Engineer: The target is Response regulatory domain-containing protein: MPNKSLRILIADSDNDQALKIERALNQAGYFRVAPLRGNDALKGLRDAKAGVFDLLLISQKMAGGAGVDPAHYHRENAQFCHIRIYQDADALIAHLVAIMKNIDPPERI

The starting antibody Fv, numbered sequentially along each chain, is: VH: QITLKESGPTLVKPTQTLTLTCTVSGFSLSSYRVNWIRQPPGKALEWLGVIFRDDYKRYNAAFMSRLTITKDNSKNQVVLTMNNMDPVDTATYYCARVPSDMFSIALEYWGQGTLVTVSS VL: DIQMTQSPSSLSASVGDRVTITCKASQDINYYLAWYQQKPGKAPKLLIYDASTRHTGVPDRFSGSGYGTDFTFTISSLQPEDIATYFCQQRYDYPLTFGQGTKLEIK

A model of the two together, with the target as the first chain:
Amino acid sequence: MPNKSLRILIADSDNDQALKIERALNQAGYFRVAPLRGNDALKGLRDAKAGVFDLLLISQKMAGGAGVDPAHYHRENAQFCHIRIYQDADALIAHLVAIMKNIDPPERI
Amino acid sequence: QITLKESGPTLVKPTQTLTLTCTVSGFSLSSYRVNWIRQPPGKALEWLGVIFRDDYKRYNAAFMSRLTITKDNSKNQVVLTMNNMDPVDTATYYCARVPSDMFSIALEYWGQGTLVTVSS
Amino acid sequence: DIQMTQSPSSLSASVGDRVTITCKASQDINYYLAWYQQKPGKAPKLLIYDASTRHTGVPDRFSGSGYGTDFTFTISSLQPEDIATYFCQQRYDYPLTFGQGTKLEIK
């Protein structure tokens, strides 16, 4: 059963991709999902306390392009417990069940 | 300012179909979820369903065989349709919006409510 | 579905009294609980969300506490305008579910 407490942010400059991902999360039983509109909103969250958000799903374009090191990106964005950088919403959605099982495992203690 | 207003009041005969329209102002239906809730006279509130900003829907299982929620973002309208009405469905019906904090599912803004009476 | 059991069903108290209402969830809902006030013929009004956070404009005599399954709503000093029905609502998961309500009256 999905942990309904998970707070999930979607950062994608393409609104249609963000809505597609949000819909897939809602269908999987995750309802605390919010889009971030552009880089200014994302930058505004840099001062948030570490671990305030459970998951950031961010397009590669918004994360800084193809050369982005995921580990470095995460160190710079400690307010998120988990970060997944994706190139394409359809590809992310195809793996969403596996991603969420990793983040939200059935046996959590 | 943020408002929601249900159409009506409505008198419906048993077996007929109820249609209620919630007209919203001060926010976009493409950005916020809207819920329908009812309250039979003297009884507890019952959640009926929700329509998400991308038209995804969830319904109370007790009503989902006869309940449909739709919306028209350009008209700022959310429509509740409930088939096969029965006198036990007599209640005040509300539409309600979640808070600006999208992580909250609490019901911050409520319409004034509309009485639906089902009798012969 | 998550059931919310609220007690008492009705309550009489004097102006100035401390009033306590409880709500129990059938499963762990973390802190995702809201409290509403409803006066006759009116729509519910959100008072408390996230178990203990007062909504904007709500007097500080209203408070909430709890985590998991057991939640408490308190009016520290009852005022005449506080006559209403109060109910909890879990906001952890759909379907949203409500307590049956507590009718509060002045002695």

Analyst: All structures and effects on binding here are computed predictions, not measurements.

Engineer: Heavy-chain R33 hydrogen-bonds to the backbone of target F31. What does R33M do?

Analyst: It is predicted to destabilize the complex greatly. No reliable binding pose emerges, perhaps because methionine cannot donate that hydrogen bond.

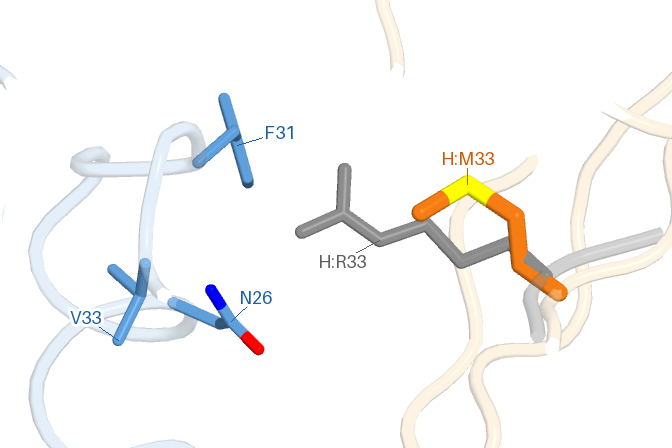
Heavy-chain R33M is overlaid on the template's pose near target N26, F31 and V33, with the old side chain gray, the new orange and target residues blue. In every panel, a dashed line is a polar contact in that particular model; the text goes by what most predictions agree on, which may be fewer bonds.

Engineer: Light-chain Y94 rests against target F31. What about Y94F?

Analyst: That is computed to be very unfavorable, and the antibody's placement becomes uncertain. Only the hydroxyl is removed, so it appears to matter, though the contacts don't show why.

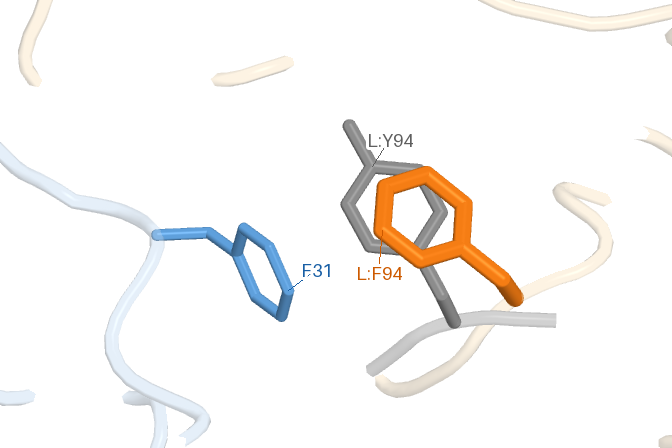
Light-chain Y94F is shown with target F31.

Engineer: Heavy-chain R53 touches target L19 and P35 and forms a salt bridge with E22. How does R53I fare?

Analyst: Strong destabilization is predicted, with no dependable pose. Isoleucine is shorter and uncharged, so losing the pairing with target E22 is a likely cause.

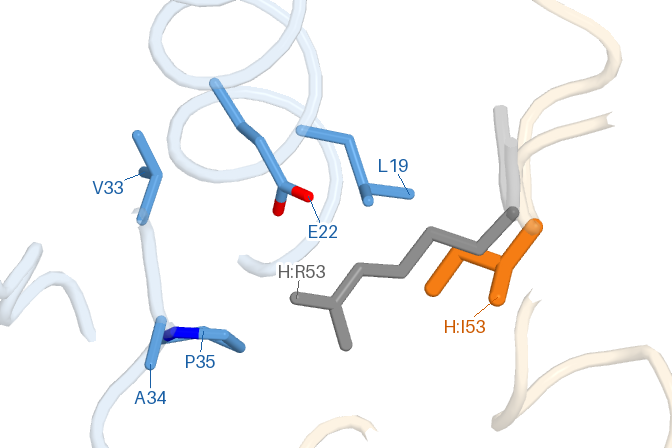
Heavy-chain R53I is overlaid on the template's pose near target L19, E22 and P35.

Engineer: Heavy-chain Y56 lies against target N26 and Q27. And Y56W?

Analyst: It is predicted to stabilize the complex and becomes the template. Tryptophan keeps those contacts and adds target R23 and F31, so its larger ring probably covers more of the helix and neighboring loop.

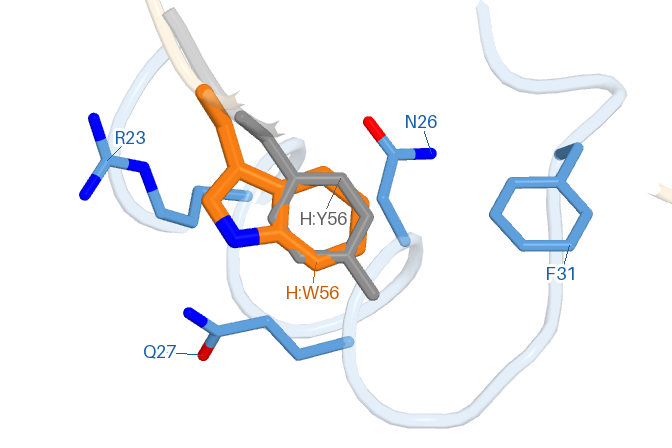
Heavy-chain Y56W is shown with target R23, N26, Q27 and F31.

Engineer: Light-chain R91 hydrogen-bonds through its backbone to target R32, with their positive charges close together. What happens with R91I?

Analyst: The mutation is computed to be favorable and is carried forward. The backbone bond stays, although one from heavy-chain D54 to target R23 disappears. Relief of charge repulsion plausibly explains the gain.

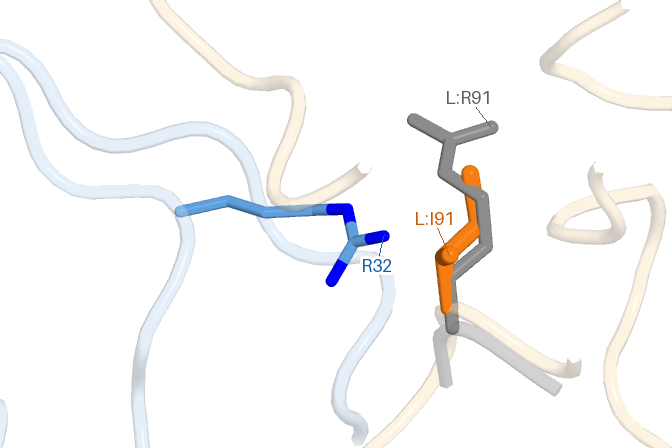
Light-chain R91I is shown with target R32.

Engineer: Light-chain D93 forms a salt bridge with target K4. What does D93Y do?

Analyst: It is predicted to destabilize the complex sharply. Tyrosine still touches the lysine, and heavy-chain D54 regains its backbone bond to target R23, but neither seems to replace aspartate's particular charge pairing.

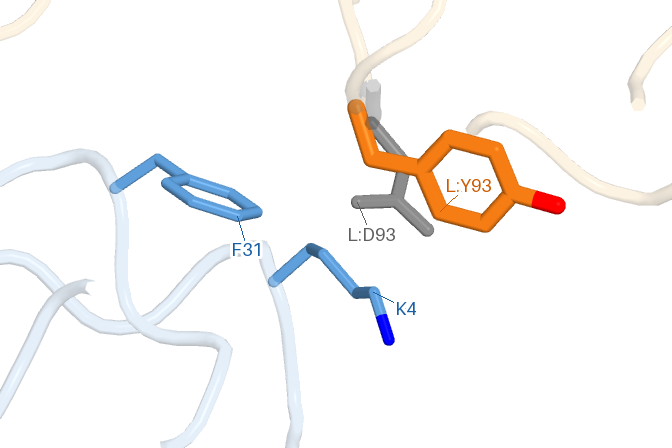
Light-chain D93Y is shown with target K4 and F31.

Engineer: Heavy-chain F52 sits against target N26 and F31. How about F52V?

Analyst: This variant is computed to be highly unfavorable. Valine only grazes target N26 and loses F31, probably leaving a gap where the ring was. Heavy-chain D54 also trades its salt bridge with target R23 for hydrogen bonds.

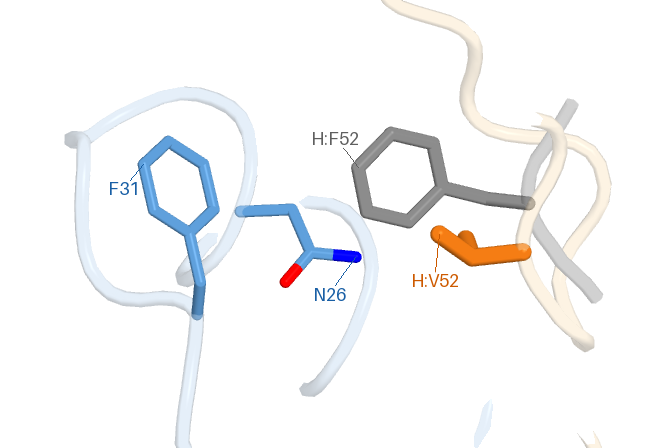
Heavy-chain F52V is shown with target N26 and F31.

Engineer: Heavy-chain F103 nestles among target R7, L9, R32, A34 and F53. What follows from F103K?

Analyst: A large destabilization is predicted, and no pose can be trusted. Lysine would bring a positive charge into a partly hydrophobic patch flanked by arginines, which is likely costly.

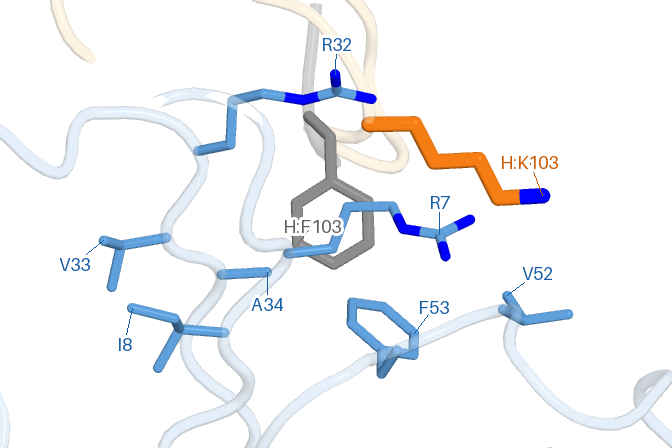
Heavy-chain F103K is shown with target R7, R32, A34 and F53.

Engineer: Back at heavy-chain R53, which touches target L19 and pairs with E22, what does R53N do?

Analyst: It is computed to be very unfavorable. Asparagine hydrogen-bonds to target E22 but loses the salt bridge and the L19 contact. Together with isoleucine, this suggests a need for arginine's charge and reach.

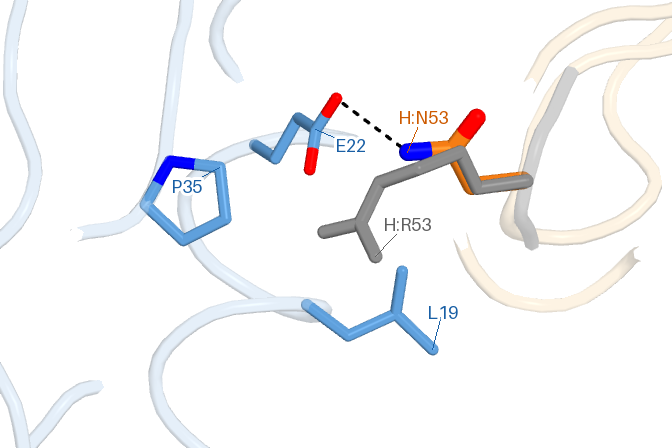
Heavy-chain R53N is shown with target L19, E22 and P35.

Engineer: And light-chain D93E, at the salt bridge with target K4?

Analyst: The prediction is a strongly destabilized complex. Glutamate keeps both the packing and the salt bridge, so the contacts don't explain it. Aspartate's shorter length may matter as well as its charge.

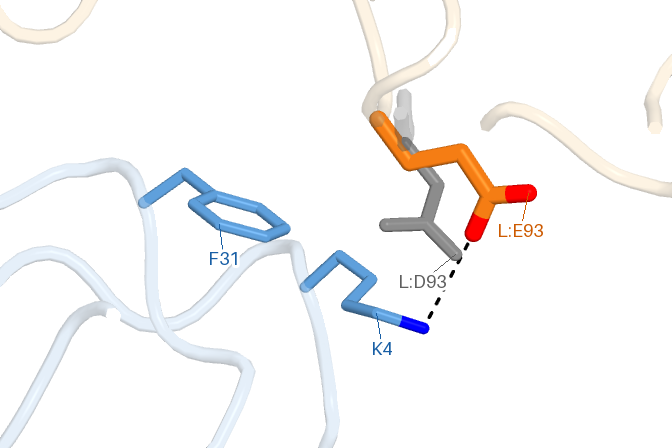
Light-chain D93E is shown with target K4 and F31.

Engineer: Light-chain Y92 touches target K4 and hydrogen-bonds to its backbone and to R32, while light-chain Y94 meets target F31. What about Y92T/Y94H?

Analyst: The pair is computed to be highly unfavorable. Histidine still meets target F31, but threonine only brushes K4 and R32. The lost hydrogen bonds may contribute, though the mutations' effects can't be separated.

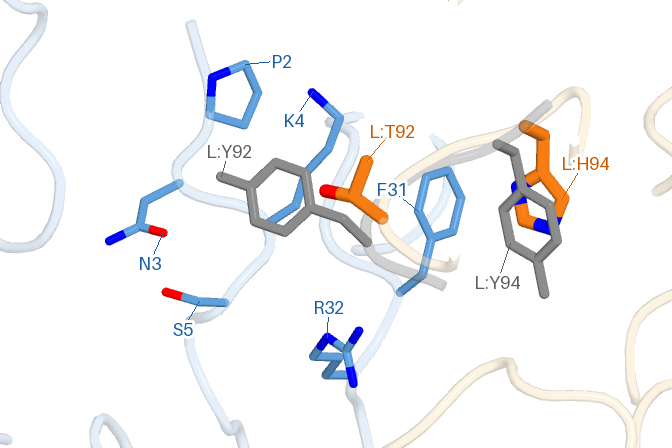
Light-chain Y92T/Y94H is shown with target K4, F31 and R32.

Engineer: What does light-chain Y94T do alone, where tyrosine meets target F31?

Analyst: It is predicted to destabilize the complex greatly. Threonine hardly reaches that ring, and new contacts from heavy-chain I105 to target R32 and light-chain Y32 to target S5 apparently don't compensate. Given the phenylalanine result, the whole tyrosine seems to be needed.

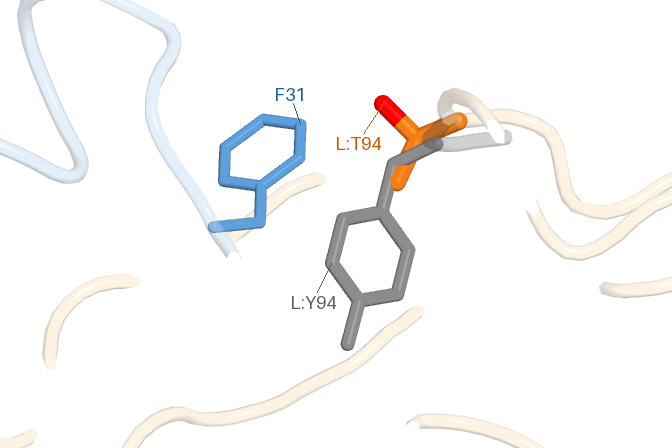
Light-chain Y94T is shown with target F31.

Engineer: Heavy-chain M102 touches target A34. How does M102Y compare?

Analyst: Predicted stability is about the same, so the template stays. Tyrosine also reaches target P35, and light-chain Y32 bonds to the backbone of target S5. There seems to be room for a ring, but little reward.

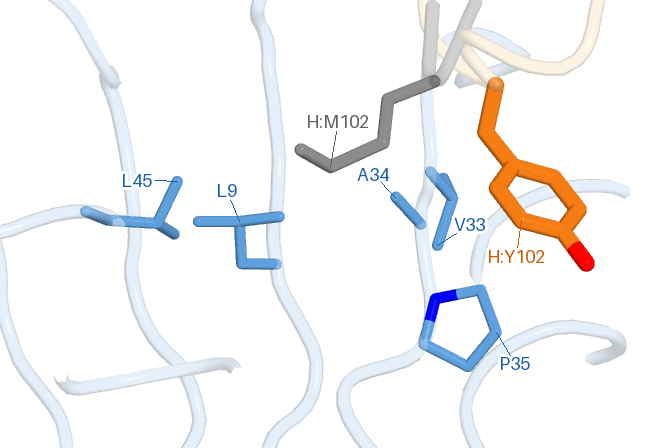
Heavy-chain M102Y is shown with target A34 and P35.

Engineer: Heavy-chain S31 has no lasting target contact, while heavy-chain D54 touches target L19 and forms a salt bridge with R23. What about S31D/D54S?

Analyst: Together they are predicted to stabilize the complex, and both enter the template. Heavy-chain D31 forms a salt bridge with target R37. Heavy-chain S54 gives up the old bridge but touches target R23 and bonds to it through its own backbone, while heavy-chain R53 regains target P35. The acid may be better placed now, but neither mutation alone can be credited.

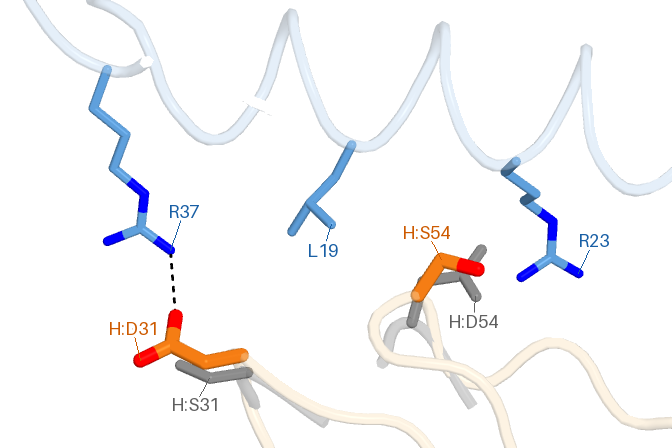
Heavy-chain S31D/D54S is shown with target L19, R23 and R37.

Engineer: Light-chain Y92 hydrogen-bonds with target K4 and R32. What happens with Y92D?

Analyst: It is computed to be very unfavorable. Aspartate scarcely contacts either, although heavy-chain F103 and light-chain Y32 gain hydrogen bonds to target R32 and S5, respectively. A complementary charge apparently cannot replace tyrosine's bulk and reach.

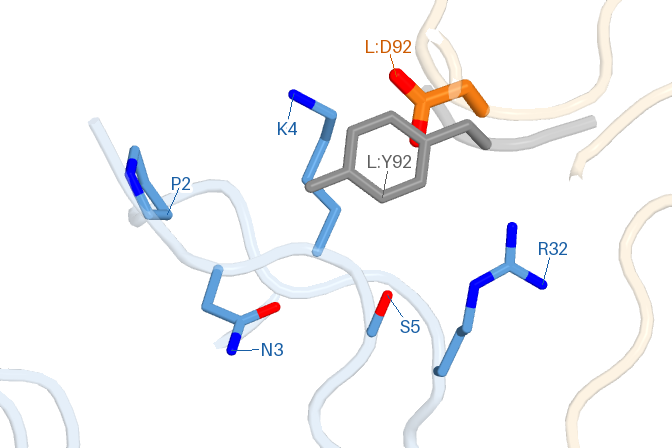
Light-chain Y92D is shown with target K4, S5 and R32.

Engineer: Heavy-chain D31 pairs with target R37, and heavy-chain R58 grazes target F31. And D31S/R58N?

Analyst: The computed effect is roughly neutral, and the template stands. Neither new residue holds a target contact. Heavy-chain S54 picks up target E22 and N26, and heavy-chain D55 bonds to target R23 as heavy-chain W56 leaves it. The salt bridge may be dispensable, or these shifts may offset its loss.

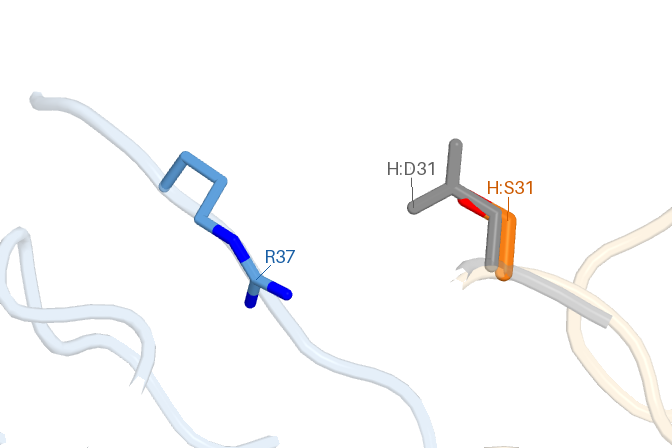
Heavy-chain D31S is shown with target R37.

Engineer: What about heavy-chain R58L, at that glancing contact with target F31?

Analyst: Little change in stability is predicted, so arginine stays. Leucine settles against target F31 without evident benefit, suggesting a tolerant, peripheral position.

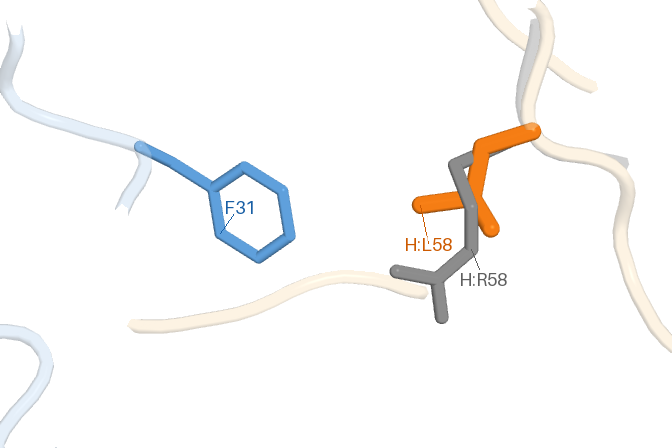
Heavy-chain R58L is shown with target F31.

Engineer: Light-chain Y32 lies against target S5 and R32. What does Y32F do?

Analyst: It is computed to be about neutral and isn't adopted. Phenylalanine keeps both contacts, and light-chain Y92 now touches target S5. Here the ring seems sufficient.

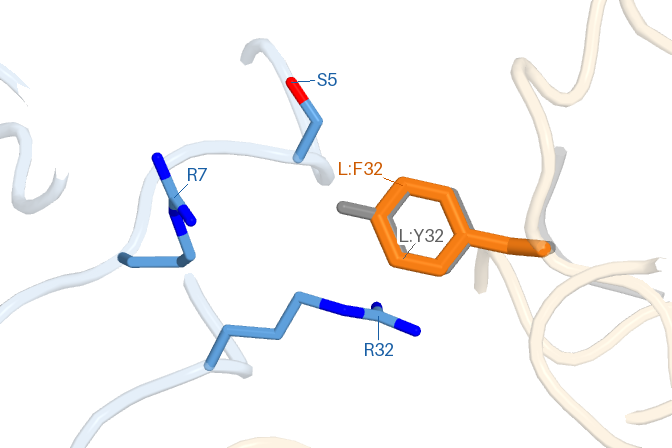
Light-chain Y32F is shown with target S5, R7 and R32.

Engineer: Which design is best overall?

Analyst: The one with heavy-chain S31D/D54S/Y56W and light-chain R91I. Its interface is confidently modelled and is computed to be far more favorable than the starting one: VH: QITLKESGPTLVKPTQTLTLTCTVSGFSLSDYRVNWIRQPPGKALEWLGVIFRSDWKRYNAAFMSRLTITKDNSKNQVVLTMNNMDPVDTATYYCARVPSDMFSIALEYWGQGTLVTVSS VL: DIQMTQSPSSLSASVGDRVTITCKASQDINYYLAWYQQKPGKAPKLLIYDASTRHTGVPDRFSGSGYGTDFTFTISSLQPEDIATYFCQQIYDYPLTFGQGTKLEIK

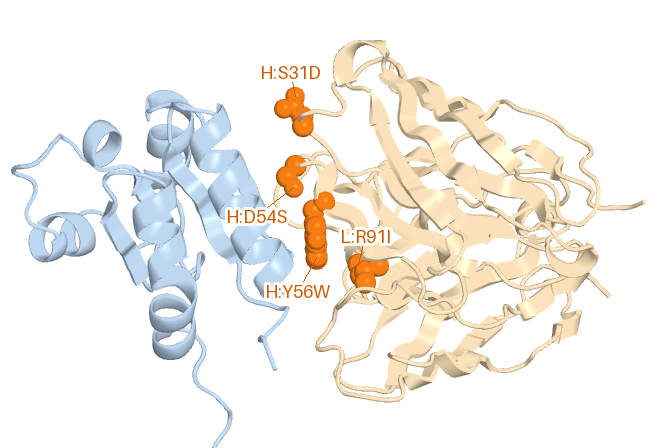
The whole final complex is shown with the target pale blue, the binder pale orange and side chains that differ from the start as orange spheres.

Engineer: What does this target want from a binder?

Analyst: The predictions favor aromatic packing: heavy-chain F103 on the target's strand surface around L9 and A34, heavy-chain F52 and W56 over target N26 and F31, and light-chain Y92 and Y94 against target K4 and F31, respectively. They also favor specific polar partners: heavy-chain R33 for the target F31 backbone, heavy-chain R53 for target E22, and light-chain D93 for target K4. Heavy-chain D31 and S54 are favored as a pair, while heavy-chain 58 and 102 and light-chain 32 tolerate the substitutions tried.

They disfavor positive charge near target R32, at light-chain 91 or heavy-chain 103, and small replacements for the key aromatics. Even conservative mutations at light-chain 93 and 94 are predicted to destabilize the complex greatly.